Client: Which surface of the target does this nanobody cover? The target is a DUF3558 domain-containing protein from Mycobacteroides, possibly a single domain of it.

The target sequence: MTSLRAACALTLAITCASCGQPDRPEPVASEAPTSALAPLDLGRSDGTTFDPCHAFTPSELRNWGLTPQQVYAVGGVNTGLRGCEWESASNTEIWNLNMFVSNVTVQSMWDKGEKKIAVAGVDAAQHQEPEMCVVTLPAQRSSVSVNLGGDSGRAGIDLCAKAVEIAKGTLPKIPK

The starting nanobody: EVQLVESGGGLVQAGGSLRLSCVASGIDFASEYFAWYRQPPGNERDWVATIKDDKIIYADSVKGRFTVSRDNAKNTLYLQMNSLEPEDTATYYCWDRNLLIWGQGTLVTVSS

Backbone model:
Amino acid sequence: MTSLRAACALTLAITCASCGQPDRPEPVASEAPTSALAPLDLGRSDGTTFDPCHAFTPSELRNWGLTPQQVYAVGGVNTGLRGCEWESASNTEIWNLNMFVSNVTVQSMWDKGEKKIAVAGVDAAQHQEPEMCVVTLPAQRSSVSVNLGGDSGRAGIDLCAKAVEIAKGTLPKIPK
Amino acid sequence: EVQLVESGGGLVQAGGSLRLSCVASGIDFASEYFAWYRQPPGNERDWVATIKDDKIIYADSVKGRFTVSRDNAKNTLYLQMNSLEPEDTATYYCWDRNLLIWGQGTLVTVSS
């Protein structure tokens, strides 16, 4: 007899959802294989632990031609977009890098007609406009965009080639 | 919920005008970068115009006929289309650069 219950308090998953409050990272993202069946909320950016704002050393940023100081930082896991911006270090090649995490997936970008490319053997998406190139990498259940923009023809570089270069350097930093 | 919703499409005679709207929700509209695209029936999606910061860039095929504007208080992006031609027949989409999301589209048909 006996129904012993077990009501082990199943508080953790919901508590982590309420940790959508700003003081806690989302430690259970790796434990959500069953939630992979449901789409993530595009109003959040919580499908990866990757942090673009702290992933690179000043030397790595300078090697790409960027000043190492961030000029812009936005968001957290509880907003639809999080990441940072850097400016080119040149006075004659004027461009910037925005590196952002969102819950938009690379698969969904391909489904909407974005170009499929390979970056160091990883399937990625590319979106190109006259003054912009975006290379988007898979990152756990999220994506990381390497988003380069020019200014009125003053970039002076091949934005898509540079975006691929930065994406190659970003891949080893993205958690599995 | 984060989404983009286009409206204002319809049937119009050649030489006519339409204004499309794209209402954004769940995002900080004033700081986002947007583009208009169109997909003619049976063809690939074509770039129409981009708003980047306070600059607007148009495709050559629409320059002088189409005007992009926005109303930050209403979270709305507009595409004013004048001097419409049958070749402008397409489903028109707005796109958010930073979030990489699309609206569902609004159909514009230009009859001769």
């Amino acid at each position: 007899m006996t129904s012993l219950r077990a009501a082990c308090a199943l508080t953790l998953a919901i508590t982590c959802a309420s940790c959508g409050q700003p003081d806690r990272p989302e430690p259970v993202a790796s434990e959500a294989p069953t939630s992979a069946l449901a789409p993530l909320d595009l109003g959040r950016s919580d499908g990866t632990t990757f942090d673009p704002c702290h992933a690179f050393t000043p030397s790595e940023l300078r090697n790409w031609g960027l000043t190492p100081q961030q000029v812009y930082a936005v968001g957290g896991v509880n907003t639809g977009l999080r990441g940072c911006e850097w400016e080119s270090a040149s006075n004659t090649e004027i461009w910037n890098l925005n590196m952002f995490v969102s819950n938009v997936t690379v698969q969904s970008m391909w489904d909407k007609g974005e170009k499929k490319i390979a970056v160091a053997g990883v399937d990625a998406a590319q979106h190109q406009e006259p003054e912009m190139c975006v290379v988007t990498l898979p990152a756990q259940r999220s994506s990381v965009s390497v988003n380069l923009g020019g200014d009125s023809g003053r970039a002076g570089i091949d934005l898509c080639a540079k975006a691929v270069e930065i994406a190659k350097g970003t891949l080893p930093k993205i958690p599995k | 919920e984060v989404q983009l919703v286009e409206s204002g499409g319809g049937l119009v005679q050649a030489g006519g005008s339409l204004r499309l709207s794209c209402v954004a929700s769940g995002i900080d509209f004033a700081s986002e970068y947007f583009a208009w695209y169109r997909q003619p029936p049976g063809n690939e999606r074509d770039w129409v115009a981009t708003i980047k910061d306070d600059k607007i860039i148009y495709a050559d095929s629409v320059k002088g006929r189409f005007t992009v504007s926005r109303d930050n208080a209403k979270n709305t992006l507009y595409l004013q289309m004048n001097s419409l031609e049958p070749e402008d027949t397409a489903t028109y989409y707005c796109w958010d650069r930073n979030l990489l999301i699309w609206g569902q589209g609004t159909l514009v048909t230009v009859s001769s």

Consultant: It covers a set of strands and the loops and helix around them. The strands present the target's F100, H127, E129, M132, V134 and N147, the helix M109 and K112, and the loops L42, L81 and P130. CDR3 lies across this mixed polar and hydrophobic surface, flanked by framework and CDR2 residues. Numbering runs sequentially along each chain, with no antibody scheme. All structures and binding outcomes here are computed predictions, not experimental measurements.

Client: Step 1 changes K to L at position 52, in CDR2, and W to S at position 95, in CDR3. How does it fare?

Consultant: It scores far below the starting design. The binder's W95 rests against the target's H127 and M132, while K52 only grazes the target's G150. The variant has no reliable predicted placement. Losing the broad indole ring is the likelier cause, but this pair cannot separate the two substitutions.

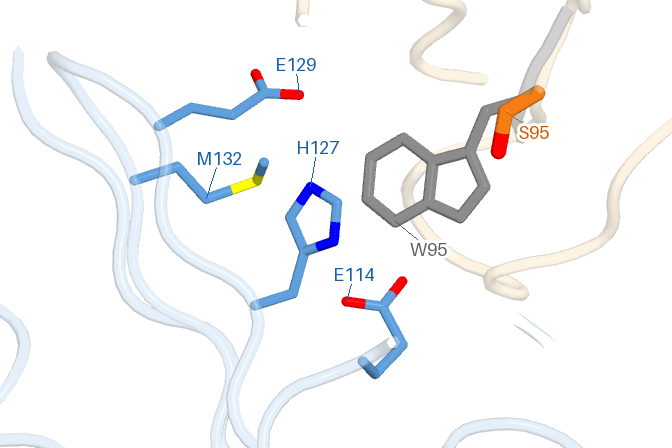
W to S at position 95, laid onto the earlier pose near the target's H127 and M132, with the old side chain gray, the new one orange and target residues blue. Here and below, any dashes link polar atoms that lie close in one sampled model; the text counts only contacts that most of the models share.

Client: Step 2 stays in CDR3, with R to F at position 97 and N to L at position 98.

Consultant: This underperforms the start in silico by a wide margin. The binder's R97 lies against the target's M132 and N147, hydrogen bonding to the latter, and the binder's N98 touches the target's L81 and F100. With both polar side chains made hydrophobic, the binding arrangement is uncertain, and neither change can be blamed alone.

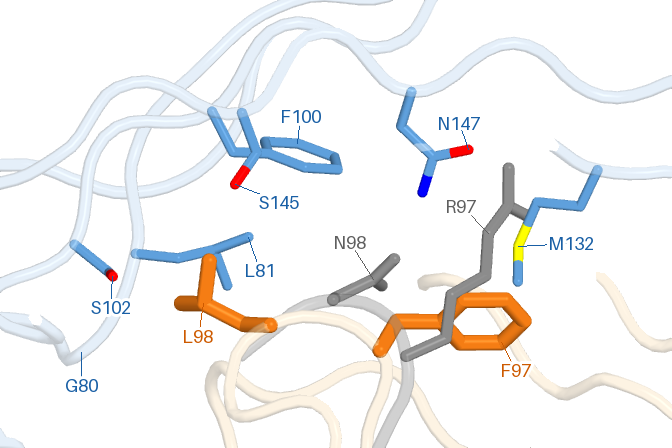
R to F at position 97 and N to L at position 98, with the target's L81, F100, M132 and N147.

Client: What about step 3, R to I at position 97 by itself?

Consultant: It scores far below the start, with no dependable pose. Arginine offers a long stem to lie along the target's M132 and a charged, hydrogen-bonding tip. Isoleucine is short, branched and nonpolar, so it probably cannot do both jobs.

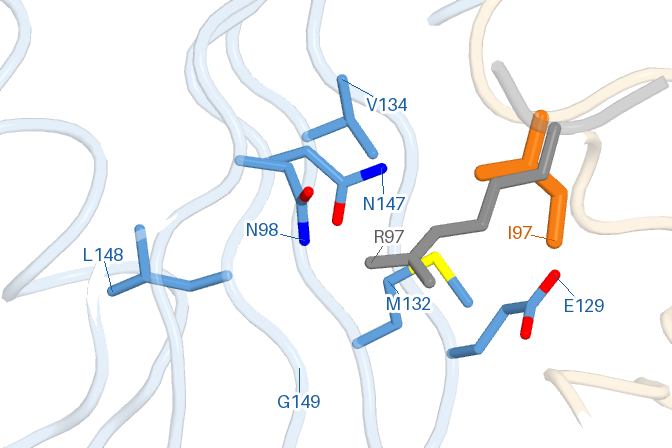
R to I at position 97, near the target's E129, M132 and N147.

Client: Step 4 changes I to R at position 101, also in CDR3.

Consultant: The variant underperforms the start in silico. The binder's I101 only brushes the target's V104, yet with arginine the complex is no longer clearly defined. A long, charged side chain may suit that hydrophobic neighbor poorly, though so light a contact explains little.

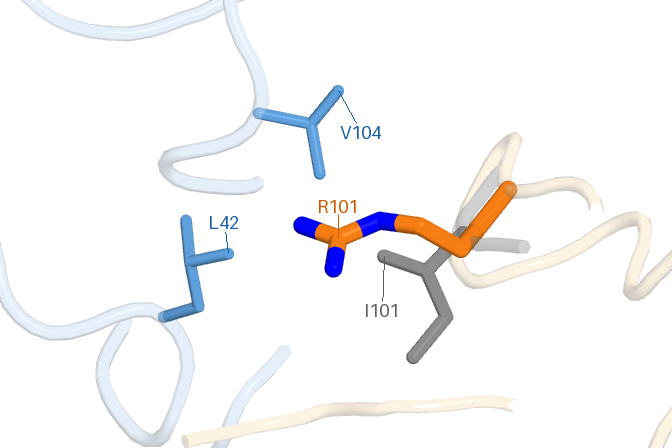
I to R at position 101, beside the target's L42 and V104.

Client: And step 5, R to L at position 97?

Consultant: Leucine scores below the start, though less severely than isoleucine. No trustworthy pose emerges to replace arginine's contacts with the target's M132 and N147. Hydrophobic bulk alone seems insufficient here.

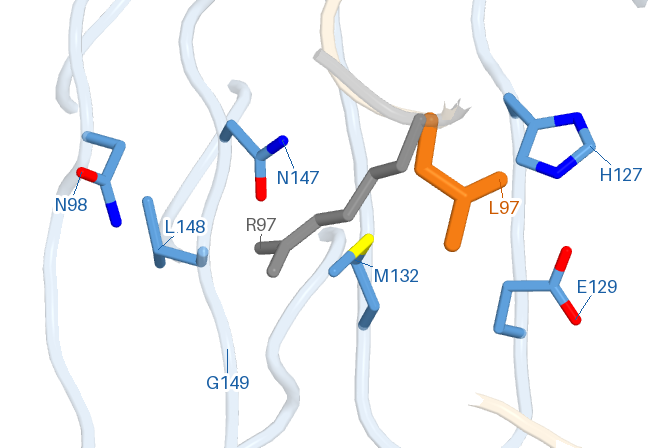
R to L at position 97, near the target's E129, M132 and N147.

Client: Step 6 is L to A at position 99, in CDR3.

Consultant: It underperforms the start in silico. The binder's L99 nestles against the target's L81, and the alanine variant cannot be placed with confidence. A methyl group is presumably too small to maintain that hydrophobic contact.

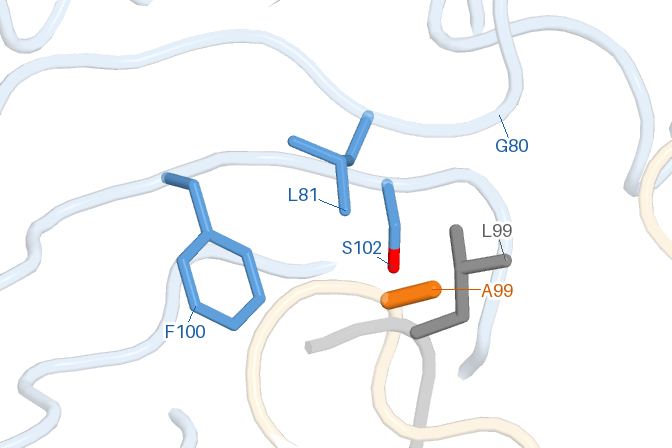
L to A at position 99, with the target's L81, F100 and S102.

Client: Step 7 changes its neighbor, L to M at position 100.

Consultant: That scores about level with the start, which remains the best design so far. Methionine keeps leucine's contacts with the target's M109 and V134 and also reaches H127. The pose shifts, and the binder's I101 settles against the target's V104. The patch appears to accept either hydrophobic side chain, with no net gain from the added contacts.

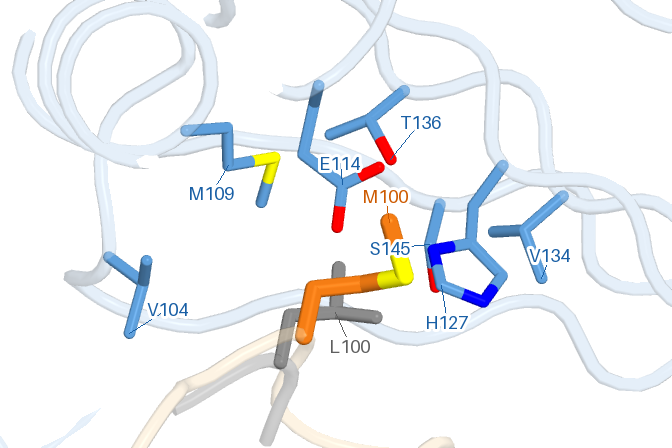
L to M at position 100, among the target's M109, H127 and V134.

Client: Step 8 moves to CDR1, with E to I at position 32.

Consultant: This outperforms the start in silico by a large margin and becomes the best design so far. Neither glutamate nor isoleucine makes a lasting contact with the target. The binder's I101 gains contact with the target's V104, but that also happens in step 7 without benefit, so the contacts do not explain the result. An indirect effect on loop shape or charge is possible.

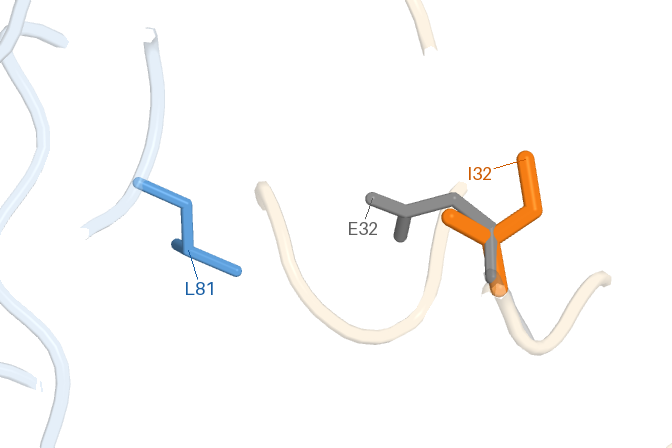
E to I at position 32, with the target's L81.

Client: With I32 carried forward, step 9 changes L to E at position 99.

Consultant: It scores far below the best design so far. The leucine's contact with the target's L81 gives way to an unresolved pose. Putting a carboxylate against a hydrophobic surface is usually costly, and together with the alanine result this suggests a need for a sizeable nonpolar side chain.

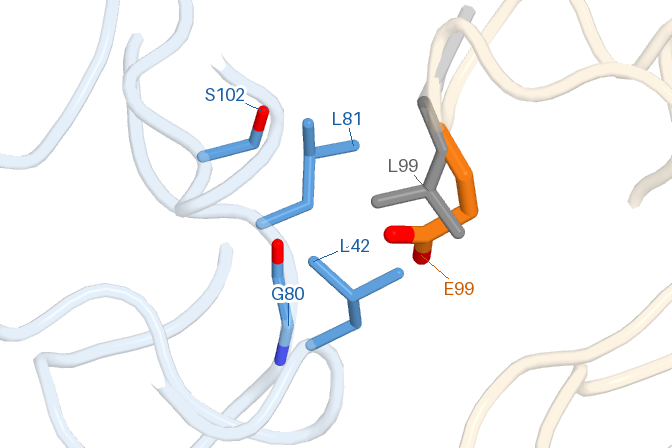
L to E at position 99, near the target's L42, L81 and S102.

Client: Step 10 is I to L at position 57, in CDR2.

Consultant: It scores on a par with the best design so far and is not kept. Isoleucine just skims the target's E131, while leucine sits against it more fully. Closer contact between a nonpolar group and this acidic loop residue apparently adds little.

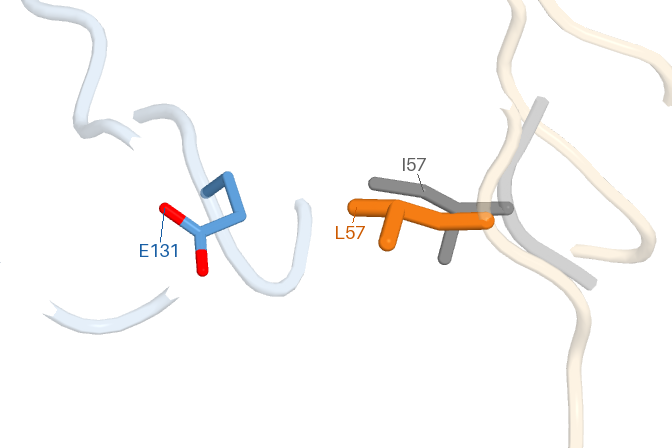
I to L at position 57, beside the target's E131.

Client: How about step 11, Y to S at position 33, in CDR1?

Consultant: It scores far above the best design so far and takes its place. Neither tyrosine nor serine touches the target consistently, so direct contacts offer no explanation. Removing a bulky ring might let the binder's loops settle differently, but that is conjecture.

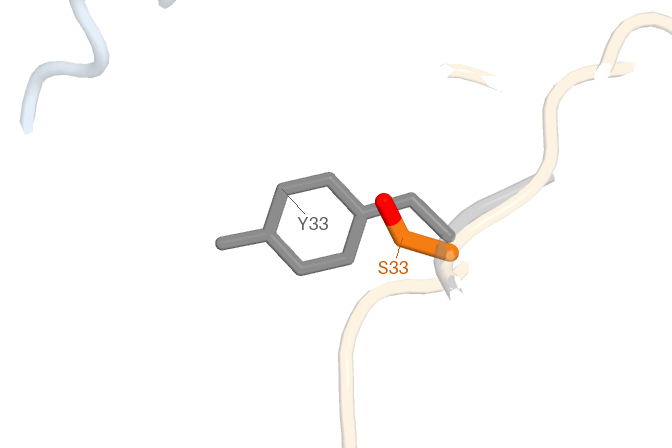
Y to S at position 33, with no target residue close enough to be drawn.

Client: On the design with I32 and S33, step 12 changes W to N at position 95.

Consultant: That heavily underperforms the best design so far in silico, and its placement becomes unreliable. Asparagine cannot match the flat surface that tryptophan lays against the target's H127 and M132. Because this substitution comes alone, it supports the suspicion from step 1 that a small polar residue is inadequate here.

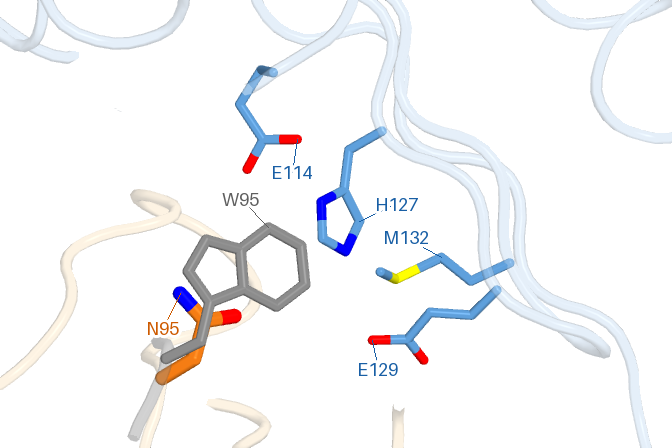
W to N at position 95, near the target's H127, E129 and M132.

Client: Step 13 makes two CDR2 substitutions, T to A at position 50 and K to Y at position 55.

Consultant: The pair outperforms the best design so far in silico, and both are carried forward. The binder's T50 hydrogen bonds to the target's E129, which alanine merely grazes. By this stage the binder's K55 forms a salt bridge with the target's D151 and a hydrogen bond to S152. Tyrosine gives up the salt bridge but lies against S152, hydrogen bonding to its side chain and backbone. That fit may help, or alanine may free room around E129, but neither substitution is isolated.

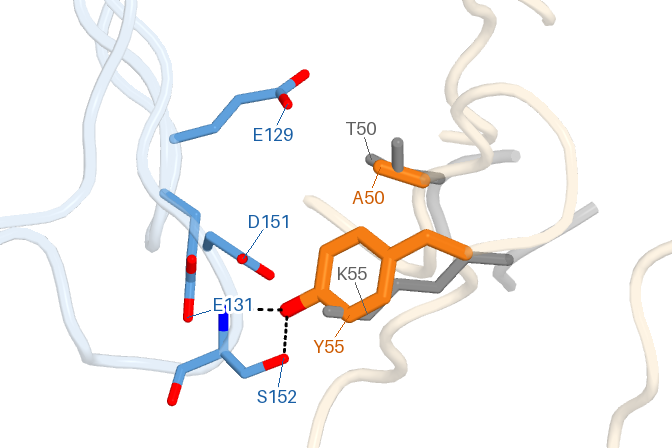
T to A at position 50 and K to Y at position 55, with the target's E129, D151 and S152.

Client: Step 14 changes R to D at position 97.

Consultant: It scores far below the best design so far. In that design, R97 forms a salt bridge with the target's E129, touches M132 and hydrogen bonds through its backbone to N147. Aspartate keeps the last two but puts a negative charge beside E129, and the pose shifts. The binder's K52 now pairs with E129, and Y55 gains contacts with the target's G150 and D151. However, the binder's Y37, W95 and I101 lose their packing against the target's E129, M132 and V104, respectively. Charge repulsion probably compounds the loss of arginine.

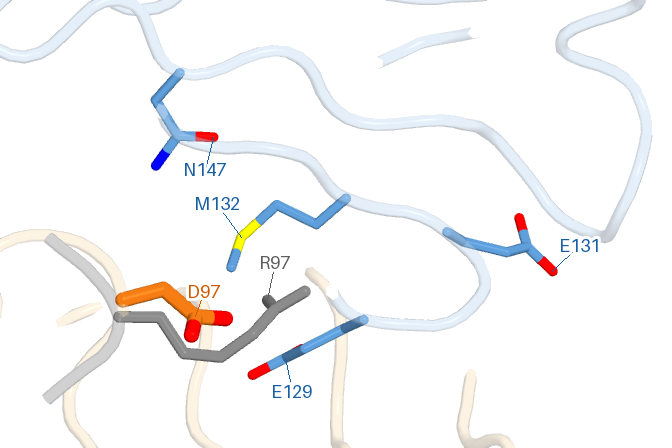
R to D at position 97, with the target's E129, M132 and N147.

Client: Step 15 is Y to D at position 55.

Consultant: It scores about the same as the best design so far, so tyrosine stays. Aspartate loses the contacts with the target's S152 and sits near the like-charged D151, yet shows no clear penalty. This position appears forgiving, which is a reason not to credit tyrosine alone for step 13.

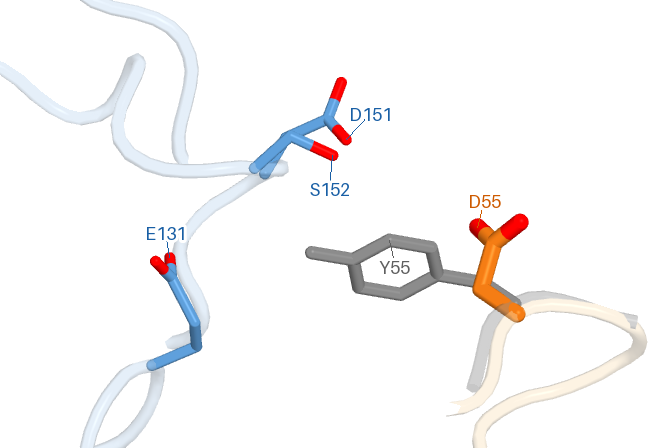
Y to D at position 55, near the target's D151 and S152.

Client: Step 16 combines Y to V at position 55 with R to M at position 97.

Consultant: The combination underperforms the best design so far by a wide margin in silico, with no credible pose. Valine lacks tyrosine's hydroxyl for bonding to the target's S152, and methionine lacks arginine's charge for pairing with E129. Earlier steps make position 97 the likelier cause, though the two are not separated.

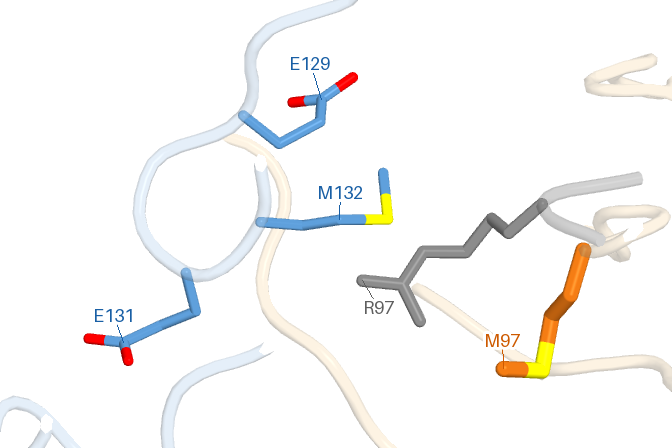
R to M at position 97, near the target's E129, E131 and M132.

Client: Which design is best overall?

Consultant: The one from step 13, which carries I32, S33, A50 and Y55. It scores far above the start, and its interface is predicted with confidence.

Its sequence: EVQLVESGGGLVQAGGSLRLSCVASGIDFASISFAWYRQPPGNERDWVAAIKDDYIIYADSVKGRFTVSRDNAKNTLYLQMNSLEPEDTATYYCWDRNLLIWGQGTLVTVSS

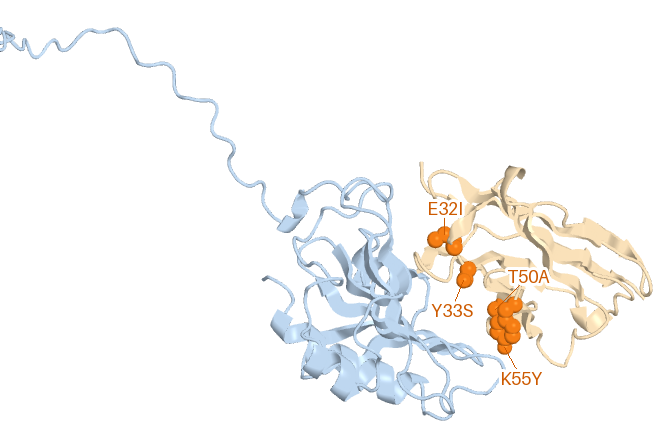
The whole final complex, with the target pale blue, the binder pale orange and side chains that differ from the start as orange spheres.

Client: So what does this target want from a binder?

Consultant: The predictions favor a CDR3 with a large aromatic at position 95, against the target's H127 and M132, and arginine at 97, whose length and positive charge suit M132 and E129. They favor sizeable hydrophobic residues at binder positions 99 to 101. In the final model, L99 and I101 meet the target's V104, and L100 meets M109 and V134, where methionine does about as well.

Around that core, the binder's Y37 hydrogen bonds to the target's H127 and E129, W47 covers E129 and P130, and W102 touches K112 and H127 and bonds to E114, though none of these framework residues is varied. Binder positions 55 and 57 look tolerant, and alanine at 50 is favored as a pair with tyrosine at 55. The largest predicted gains come from isoleucine at 32 and serine at 33, neither in steady contact with the target.

The predictions argue against small polar residues at binder position 95, nonpolar or acidic ones at 97, alanine or glutamate at 99, and arginine at 101.